Researcher: The target is a phosphoglycerate mutase family protein from Micrococcales.

Target sequence: MEHRRRIRPGRAPRVGHVILVRHAHAGHKANWDRDDGLRPLTARGLVQAESLVRSLTDDEVSAVWSSAAVRCRQTVEPLAAARGVAVQDQALLAVDGGVDELMTWILGNASAPWALCTHGEVLHTLLDAGRSSGRIDAPARATEKGAAWRVRPREDGSLTFEYLPPLKFR

Starting binder: MTLDEHMARVNRPGLTSEEFREAGRALAAEVERMRARAGGRGPRFFRLADALLRQVLETPSGEITPEEMRETLRILIELMIEESR

Backbone model:
Amino acid sequence: MEHRRRIRPGRAPRVGHVILVRHAHAGHKANWDRDDGLRPLTARGLVQAESLVRSLTDDEVSAVWSSAAVRCRQTVEPLAAARGVAVQDQALLAVDGGVDELMTWILGNASAPWALCTHGEVLHTLLDAGRSSGRIDAPARATEKGAAWRVRPREDGSLTFEYLPPLKFR
Amino acid sequence: MTLDEHMARVNRPGLTSEEFREAGRALAAEVERMRARAGGRGPRFFRLADALLRQVLETPSGEITPEEMRETLRILIELMIEESR
């Protein structure tokens, strides 16, 4: 629940940051016989999507961008609704959207209070490239379905990534 | 039928997809009774409940397994129990 708050001295300006989300749990491709972009979240995934709203209670989110895949849009729709914004499609967040261009877009908007929802393969490639080039400082771990990263700029222009694990089921 | 009885129903081994859909329709009626009494509270709960019900009631049999239907309905019943407190 709401239980721990950071103490803030005086009235400091809020600095926004990007929240980078991997879509939540979705059904098996083997059980899905329609366009893969239409494959939806499972029940577990829908609960994870709702839990994201609570996980981000203290984060400003003024815009929500997503891959056009239904599972990505569904993952961030509860957050968008809670913040009174629409989910906007961004082609750079799609599989094969172009990781170098996505990196450039994130670096250019690293202080924007945006949530961005994408795929595991995209995040894996982005993080590998960013670590290799020194542009990203992130823990060496896989991004779980429904997890997120808080992305903040450093003074040297690189990005730090803080991992936000997904809701886990027993 | 109580929520505990609904849970016992969905936990029975060997239910078919149609039996899960019957259980889902019974739960949909219960959700609708809860919505009628809510007075505006819990819009996130009802959005989630509706989405879970649609997965069981509207997803073609080739795209959801009986075990996935069971898990979906178990999750819904747990949410309904929590909402009833």
């Amino acid at each position: 629940m709401e239980h721990r708050r950071r103490i803030r001295p005086g009235r400091a300006p809020r600095v926004g940051h990007v929240i980078l989300v991997r879509h939540a749990h979705a059904g098996h491709k083997a059980n899905w016989d329609r366009d893969d972009g239409l494959r939806p979240l499972t029940a577990r995934g829908l609960v994870q999507a709702e839990s994201l709203v609570r996980s981000l209670t203290d984060d400003e989110v003024s815009a929500v961008w997503s891959s056009a895949a239904v599972r990505c849009r569904q993952t961030v729709e509860p957050l968008a609704a809670a913040r009174g914004v629409a989910v906007q499609d961004q082609a750079l967040l799609a599989v094969d959207g172009g990781v170098d261009e996505l990196m450039t877009w994130i670096l250019g908007n690293a202080s924007a209070p945006w949530a961005l929802c994408t795929h595991g393969e995209v995040l894996h490639t982005l993080l590998d490239a960013g670590r290799s080039s020194g542009r990203i400082d992130a823990p060496a771990r896989a991004t779980e379905k429904g997890a997120a990263w808080r992305v903040r700029p450093r003074e040297d222009g690189s990005l730090t990534f803080e991992y936000l694990p997904p809701l886990k089921f027993r | 039928m109580t929520l505990d009885e609904h849970m016992a129903r969905v936990n029975r081994p060997g239910l078919t997809s149609e039996e899960f859909r019957e259980a889902g329709r019974a739960l949909a009626a219960e959700v609708e009774r809860m919505r009628a009494r809510a007075g505006g509270r819990g819009p996130r709960f009802f959005r989630l409940a509706d989405a879970l019900l649609r997965q069981v009631l509207e997803t073609p049999s080739g795209e959801i397994t009986p075990e996935e239907m069971r898990e979906t309905l178990r999750i819904l019943i747990e949410l309904m129990i929590e909402e009833s407190r």

All structures and binding effects here come from computation, not measurement. What does the mutant with S17A in helix 2 and G62D in a loop do?

Modeller: It ranks higher than the start and becomes the parent, the design that further mutations build on. Neither position holds a steady contact with the target before or after. Elsewhere, binder Gln55 leaves target Leu46, and binder Glu63 no longer sits near the like charge of target Asp33. Less repulsion may help, but neither mutation can be credited alone.

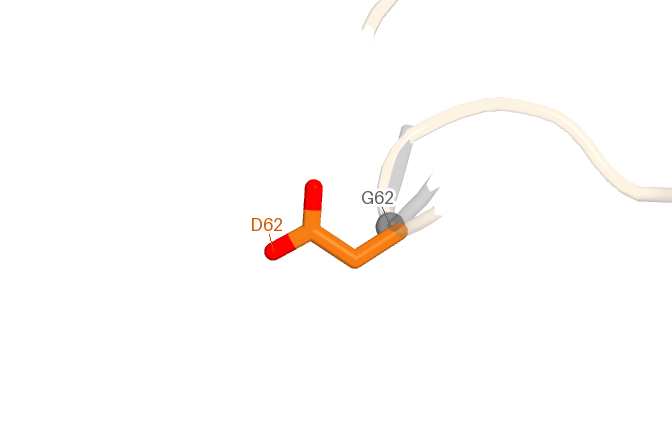
Binder G62D, with no target residue near enough to draw; close-ups show old side chains in gray, new ones in orange and target residues in blue. In every panel, a dashed line is a polar contact in that particular model; the discussion ignores those that don't recur across predictions.

Researcher: What about Q55K in helix 3 with E63W in the loop?

Modeller: Computed binding goes down sharply. Binder Gln55 hydrogen-bonds to the backbone of target Leu41 and Ala43, whereas lysine finds no steady partner here. Binder Glu63 lies against target Trp32 and forms a salt bridge with Arg34; the uncharged tryptophan rests on target Pro40 instead. Binder Arg47 also loses its salt bridge to target Glu50.

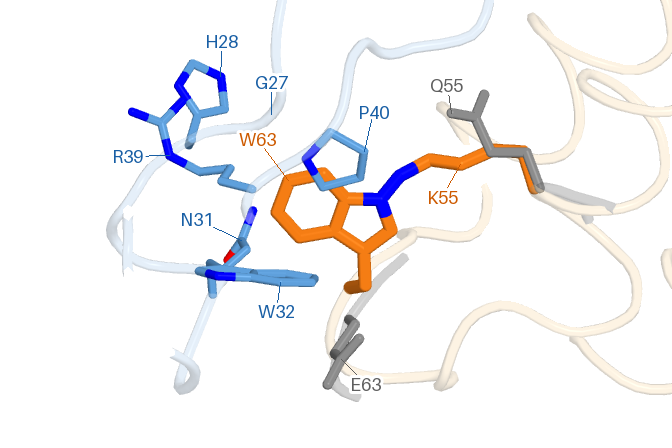
Binder E63W and Q55K, with target residues including Trp32, Arg39 and Pro40.

Researcher: And L48F in helix 3 with L79F in helix 4?

Modeller: That mutant ranks far lower. In the parent, binder Leu48 nestles against target Leu46, Val47 and Glu50, while binder Leu79 only grazes Val47. The mutant cannot be placed reliably on the target, so crowding by the larger rings is only a guess.

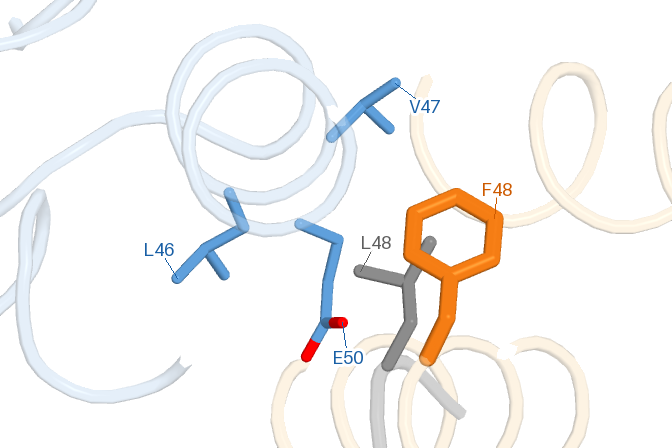
Binder L48F beside target Leu46, Val47 and Glu50.

Researcher: How does A51Y, in helix 3, fare alone?

Modeller: The predicted effect is strongly negative. The methyl group of binder Ala51 sits against target Leu46, and with tyrosine no dependable binding arrangement emerges. The space probably cannot take an aromatic ring.

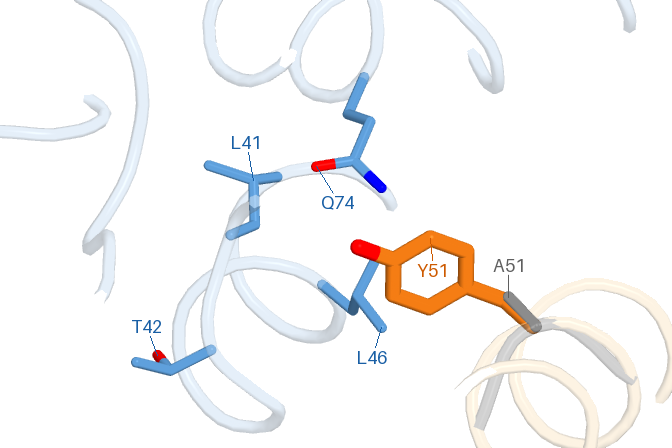
Binder A51Y overlaid on the parent's pose, with target Leu41, Thr42, Leu46 and Gln74.

Researcher: What if L48F is paired with E63K?

Modeller: This is expected to be a much weaker binder, and its placement is uncertain. It replaces the leucine facing target Leu46, Val47 and Glu50, and turns the acidic partner of target Arg34 into a positive charge. Bulk, repulsion or both could be responsible.

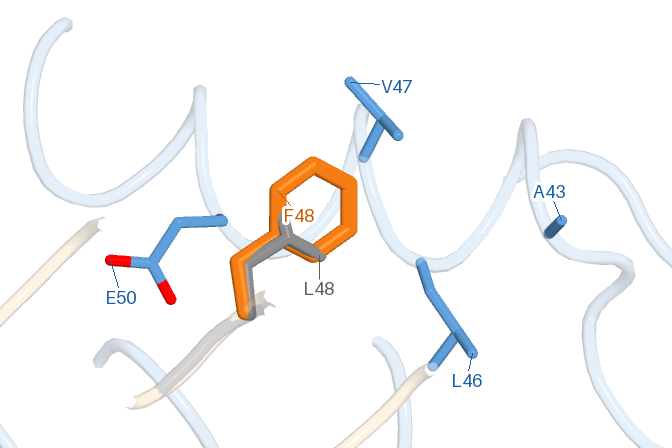
Binder L48F overlaid on the parent's pose, with target Ala43, Leu46, Val47 and Glu50.

Researcher: And L52V in helix 3 with E63P?

Modeller: It ranks far below the parent. Binder Leu52 covers target Ala43 and Leu46, which the shorter valine may struggle to reach. Proline stiffens the loop and cannot pair with target Arg34. With no trustworthy model of this complex, both explanations remain tentative.

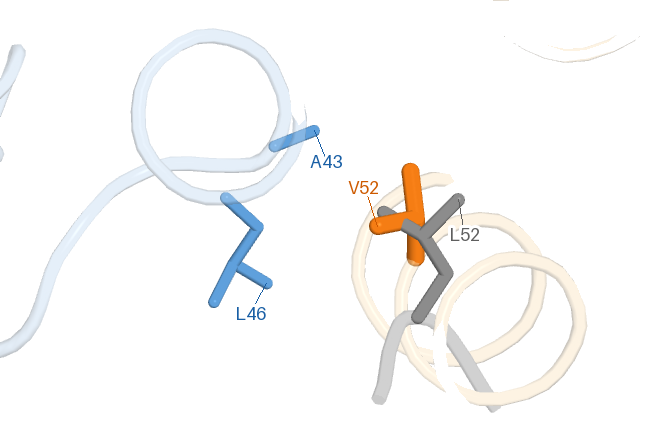
Binder L52V with target Ala43 and Leu46.

Researcher: What happens with R44S in the binder's helix 3?

Modeller: Computed binding goes up greatly, and this becomes the parent. Binder Arg44 touches target Glu50 but brings its positive charge close to target Arg54. Serine keeps the Glu50 contact and adds a hydrogen bond to it. A small neutral hydroxyl probably suits this spot because it engages the acid without repelling the neighbouring base.

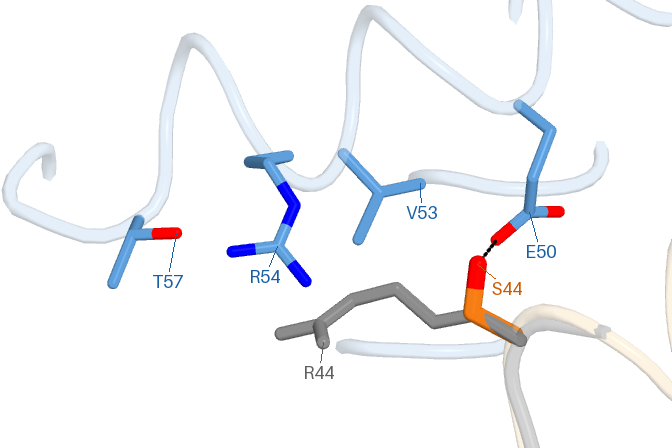
Binder R44S with target Glu50, Val53, Arg54 and Thr57.

Researcher: How about R47N and Q55M, both in helix 3?

Modeller: The predicted effect is negative. Binder Arg47 forms a salt bridge with target Glu50 and leans on Pro78, and the shorter, neutral asparagine does neither. Methionine exchanges the hydrogen bond to target Leu41 for packing against Thr42, Ala43 and Leu46. Binder Ser44 also loses its packing against Glu50. The missing salt bridge is a plausible cause, though it is not isolated.

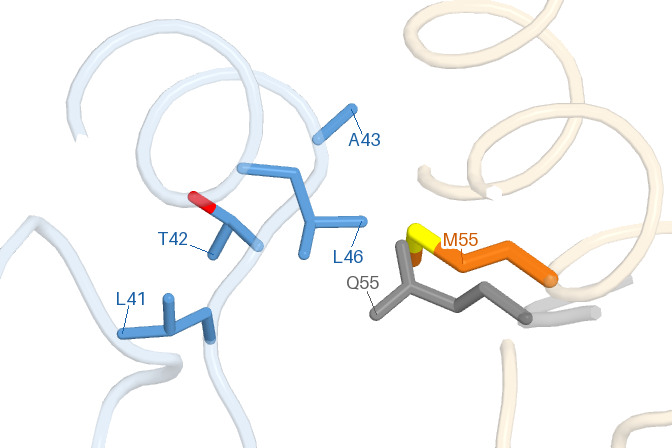
Binder Q55M with target Leu41, Thr42, Ala43 and Leu46.

Researcher: What does Q55K do alongside E68Q in helix 4?

Modeller: That combination ranks much lower. Binder position 55 loses its hydrogen bond to target Leu41, and position 68 has no lasting contact in either form. The binder shifts, pulling its Arg47 off target Glu50 and Pro78 and bringing its Arg41 near the like charge of target Arg54. New contacts with target Phe169 and Arg170 apparently do not compensate.

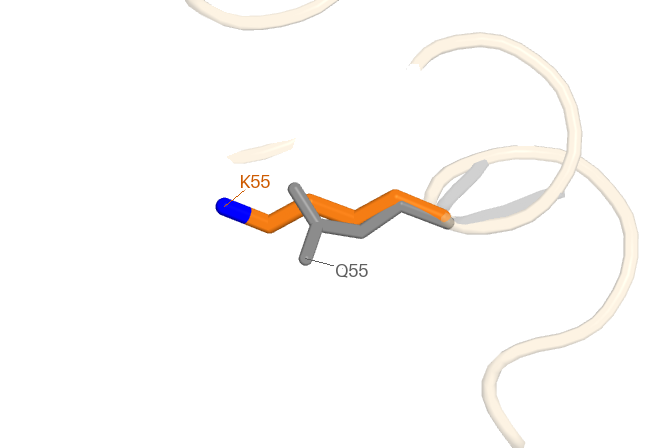
Binder Q55K, with the parent overlaid on the new pose and no target residue near enough to draw.

Researcher: And I75A, in helix 4?

Modeller: It is expected to be a weaker binder. Alanine still touches target Ala43, as isoleucine does, but the binder repositions. It gains links to target Arg170 and a hydrogen bond from its backbone to target Glu50, while its Arg47 loses both Glu50 and Pro78. Isoleucine's hydrophobic bulk may help set the binder's orientation.

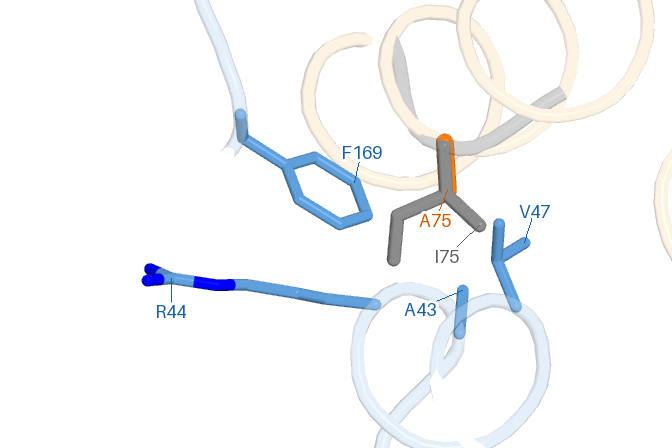
Binder I75A with target Ala43, Arg44, Val47 and Phe169.

Researcher: What about Q55L with the loop mutation T65S?

Modeller: Computed binding is essentially unchanged, so the parent stays. Leucine gives up the hydrogen bond to target Leu41 and settles against Ala43 and Leu46, while binder position 65 has no steady contact either way. Hydrophobic packing may substitute for that bond, which points further to R47N in the earlier pair with Q55M.

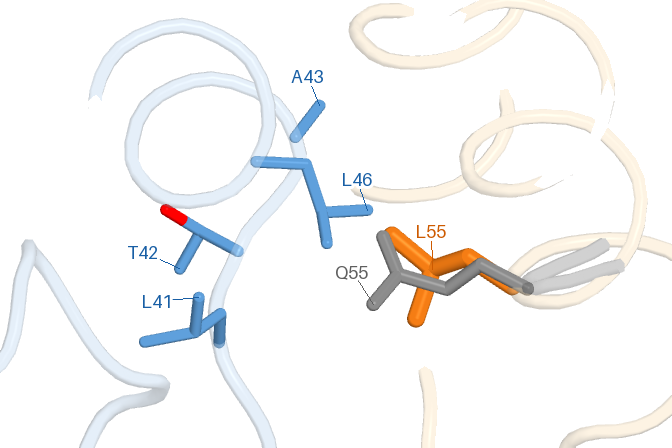
Binder Q55L with target Leu41, Thr42, Ala43 and Leu46.

Researcher: How do A51V and E63M do together?

Modeller: The mutant ranks lower. Valine keeps alanine's contact with target Leu46. Methionine still lies along target Trp32 and Arg34 but cannot make glutamate's salt bridge. That suggests the charge matters, although valine's extra bulk could also contribute.

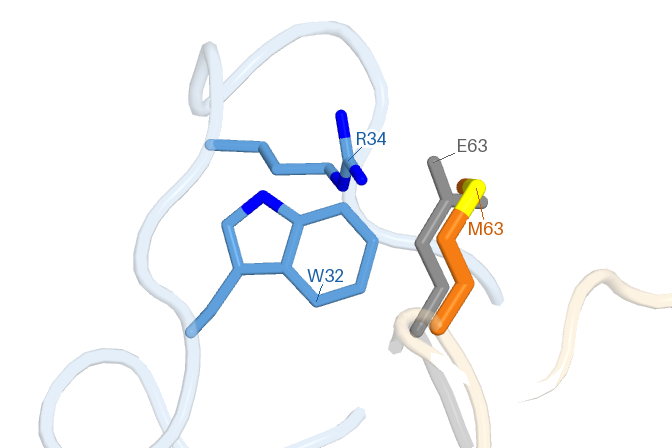
Binder E63M with target Trp32 and Arg34.

Researcher: And E68G with E71Q, both in helix 4?

Modeller: Computed binding drops steeply. Binder Glu71 forms a salt bridge with target Arg44, and the similarly sized but neutral glutamine keeps no stable contact. Binder position 68 has none before or after, but glycine could loosen the helix, so the lost bridge may be only part of the cause.

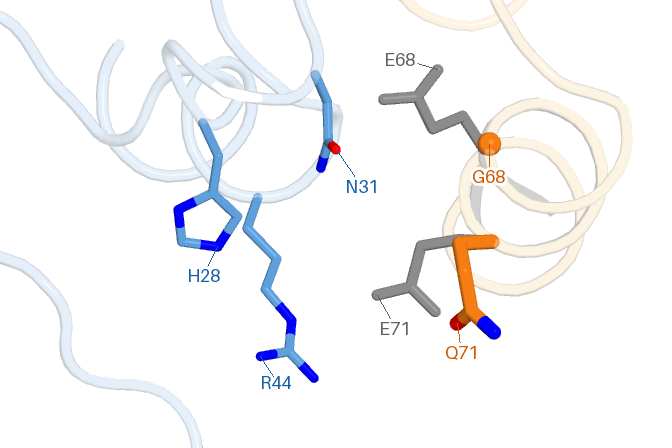
Binder E71Q and E68G with target His28, Asn31 and Arg44.

Researcher: What does Q55K do alongside T72A in helix 4?

Modeller: The predicted effect is positive, and both mutations pass into the parent. Here lysine keeps the hydrogen bond to the backbone of target Leu41 and lays its long chain against Thr42 and Leu46. Binder Thr72 rests on target Ala43, which alanine only brushes. Binder Arg47 trades packing against target Pro78 for packing against Glu50, and binder Glu71 adds packing against target Arg44. Given its earlier pairings, lysine's value seems to depend on its surroundings.

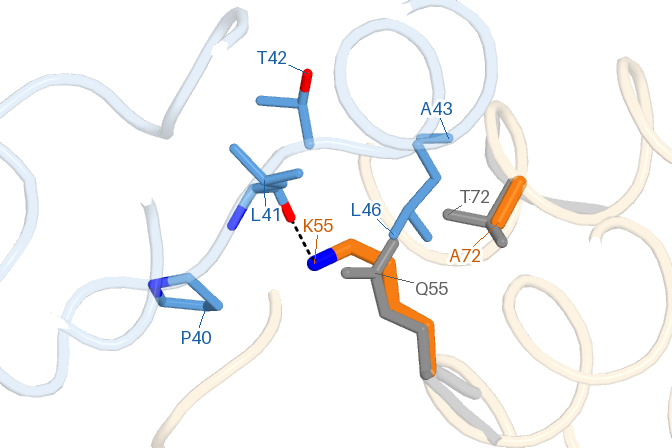
Binder Q55K and T72A with target Pro40, Leu41, Thr42, Ala43 and Leu46.

Researcher: What about D62S with the reversal A72T?

Modeller: It ranks about level with the parent, which is kept. Binder Asp62 by now forms a salt bridge with target Arg34, and serine loses it. Threonine regains the fuller contact with target Ala43, and binder Arg47 returns to target Pro78. These effects may cancel or may each be small, but binder Lys55 does not appear to require alanine at 72.

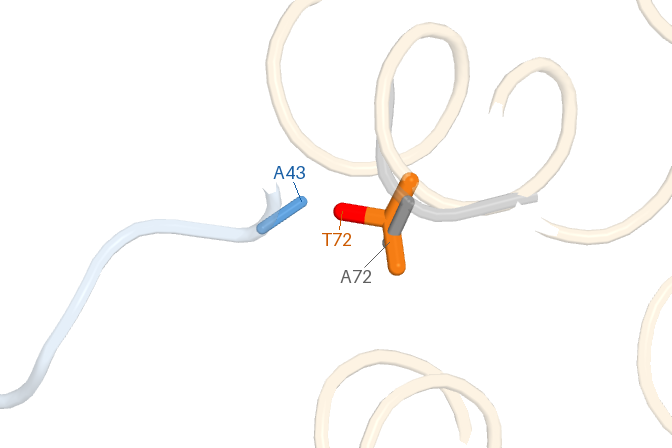
Binder A72T with target Ala43.

Researcher: And A72F?

Modeller: A far weaker binder is expected. The ring makes fuller contact with target Ala43 than alanine does, but the binder moves. Its Lys55 loses the hydrogen bond to target Leu41, its Ala51 leaves target Leu46, and its Arg47 stops packing against target Glu50. The ring probably acts as a wedge.

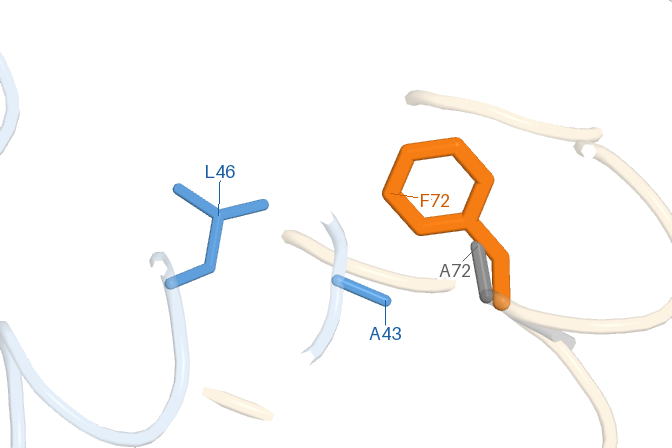
Binder A72F with target Ala43 and Leu46.

Researcher: Which design is best overall?

Modeller: The one carrying S17A, R44S, Q55K, G62D and T72A. It ranks far higher than the start, and its interface is predicted with confidence.

Final binder: MTLDEHMARVNRPGLTAEEFREAGRALAAEVERMRARAGGRGPSFFRLADALLRKVLETPSDEITPEEMREALRILIELMIEESR

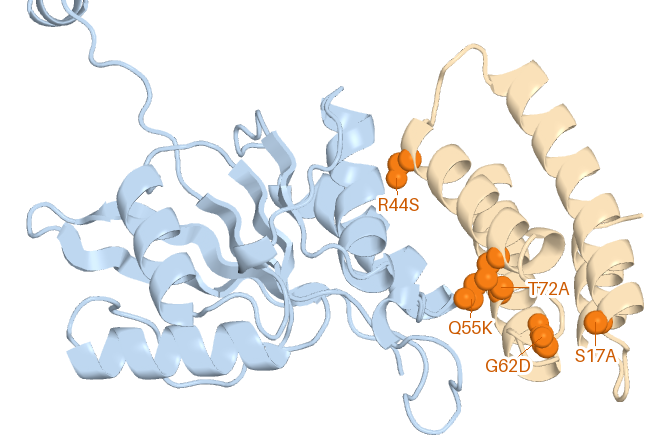
The whole final complex, with the target in pale blue, the binder in pale orange and side chains that differ from the start as orange spheres.

Researcher: What does this target want from a binder?

Modeller: The predictions favor an aliphatic centre, with binder Leu48, Ala51, Leu52 and Ile75 covering target Ala43, Leu46 and Val47. Around it they favor complementary charges: binder Arg47 for target Glu50, binder Glu71 for target Arg44, and binder Glu63 for target Arg34, with binder Asp62 a seemingly optional second partner.

The clearest single gain is a small, neutral hydrogen-bonding residue, serine, at binder position 44 beside target Glu50. Binder position 55 can bond to the backbone of target Leu41 with glutamine or, in some combinations, lysine, or it can pack nearby with leucine. Binder position 72 should stay small, as alanine or threonine.

The predictions argue against aromatic rings at binder positions 51 and 72, trimming Ile75 to alanine, and a positive charge near target Arg54. They also disfavor phenylalanine at binder position 48, valine at 52 and removing the charges at 47, 63 or 71, though that evidence comes only from paired mutations.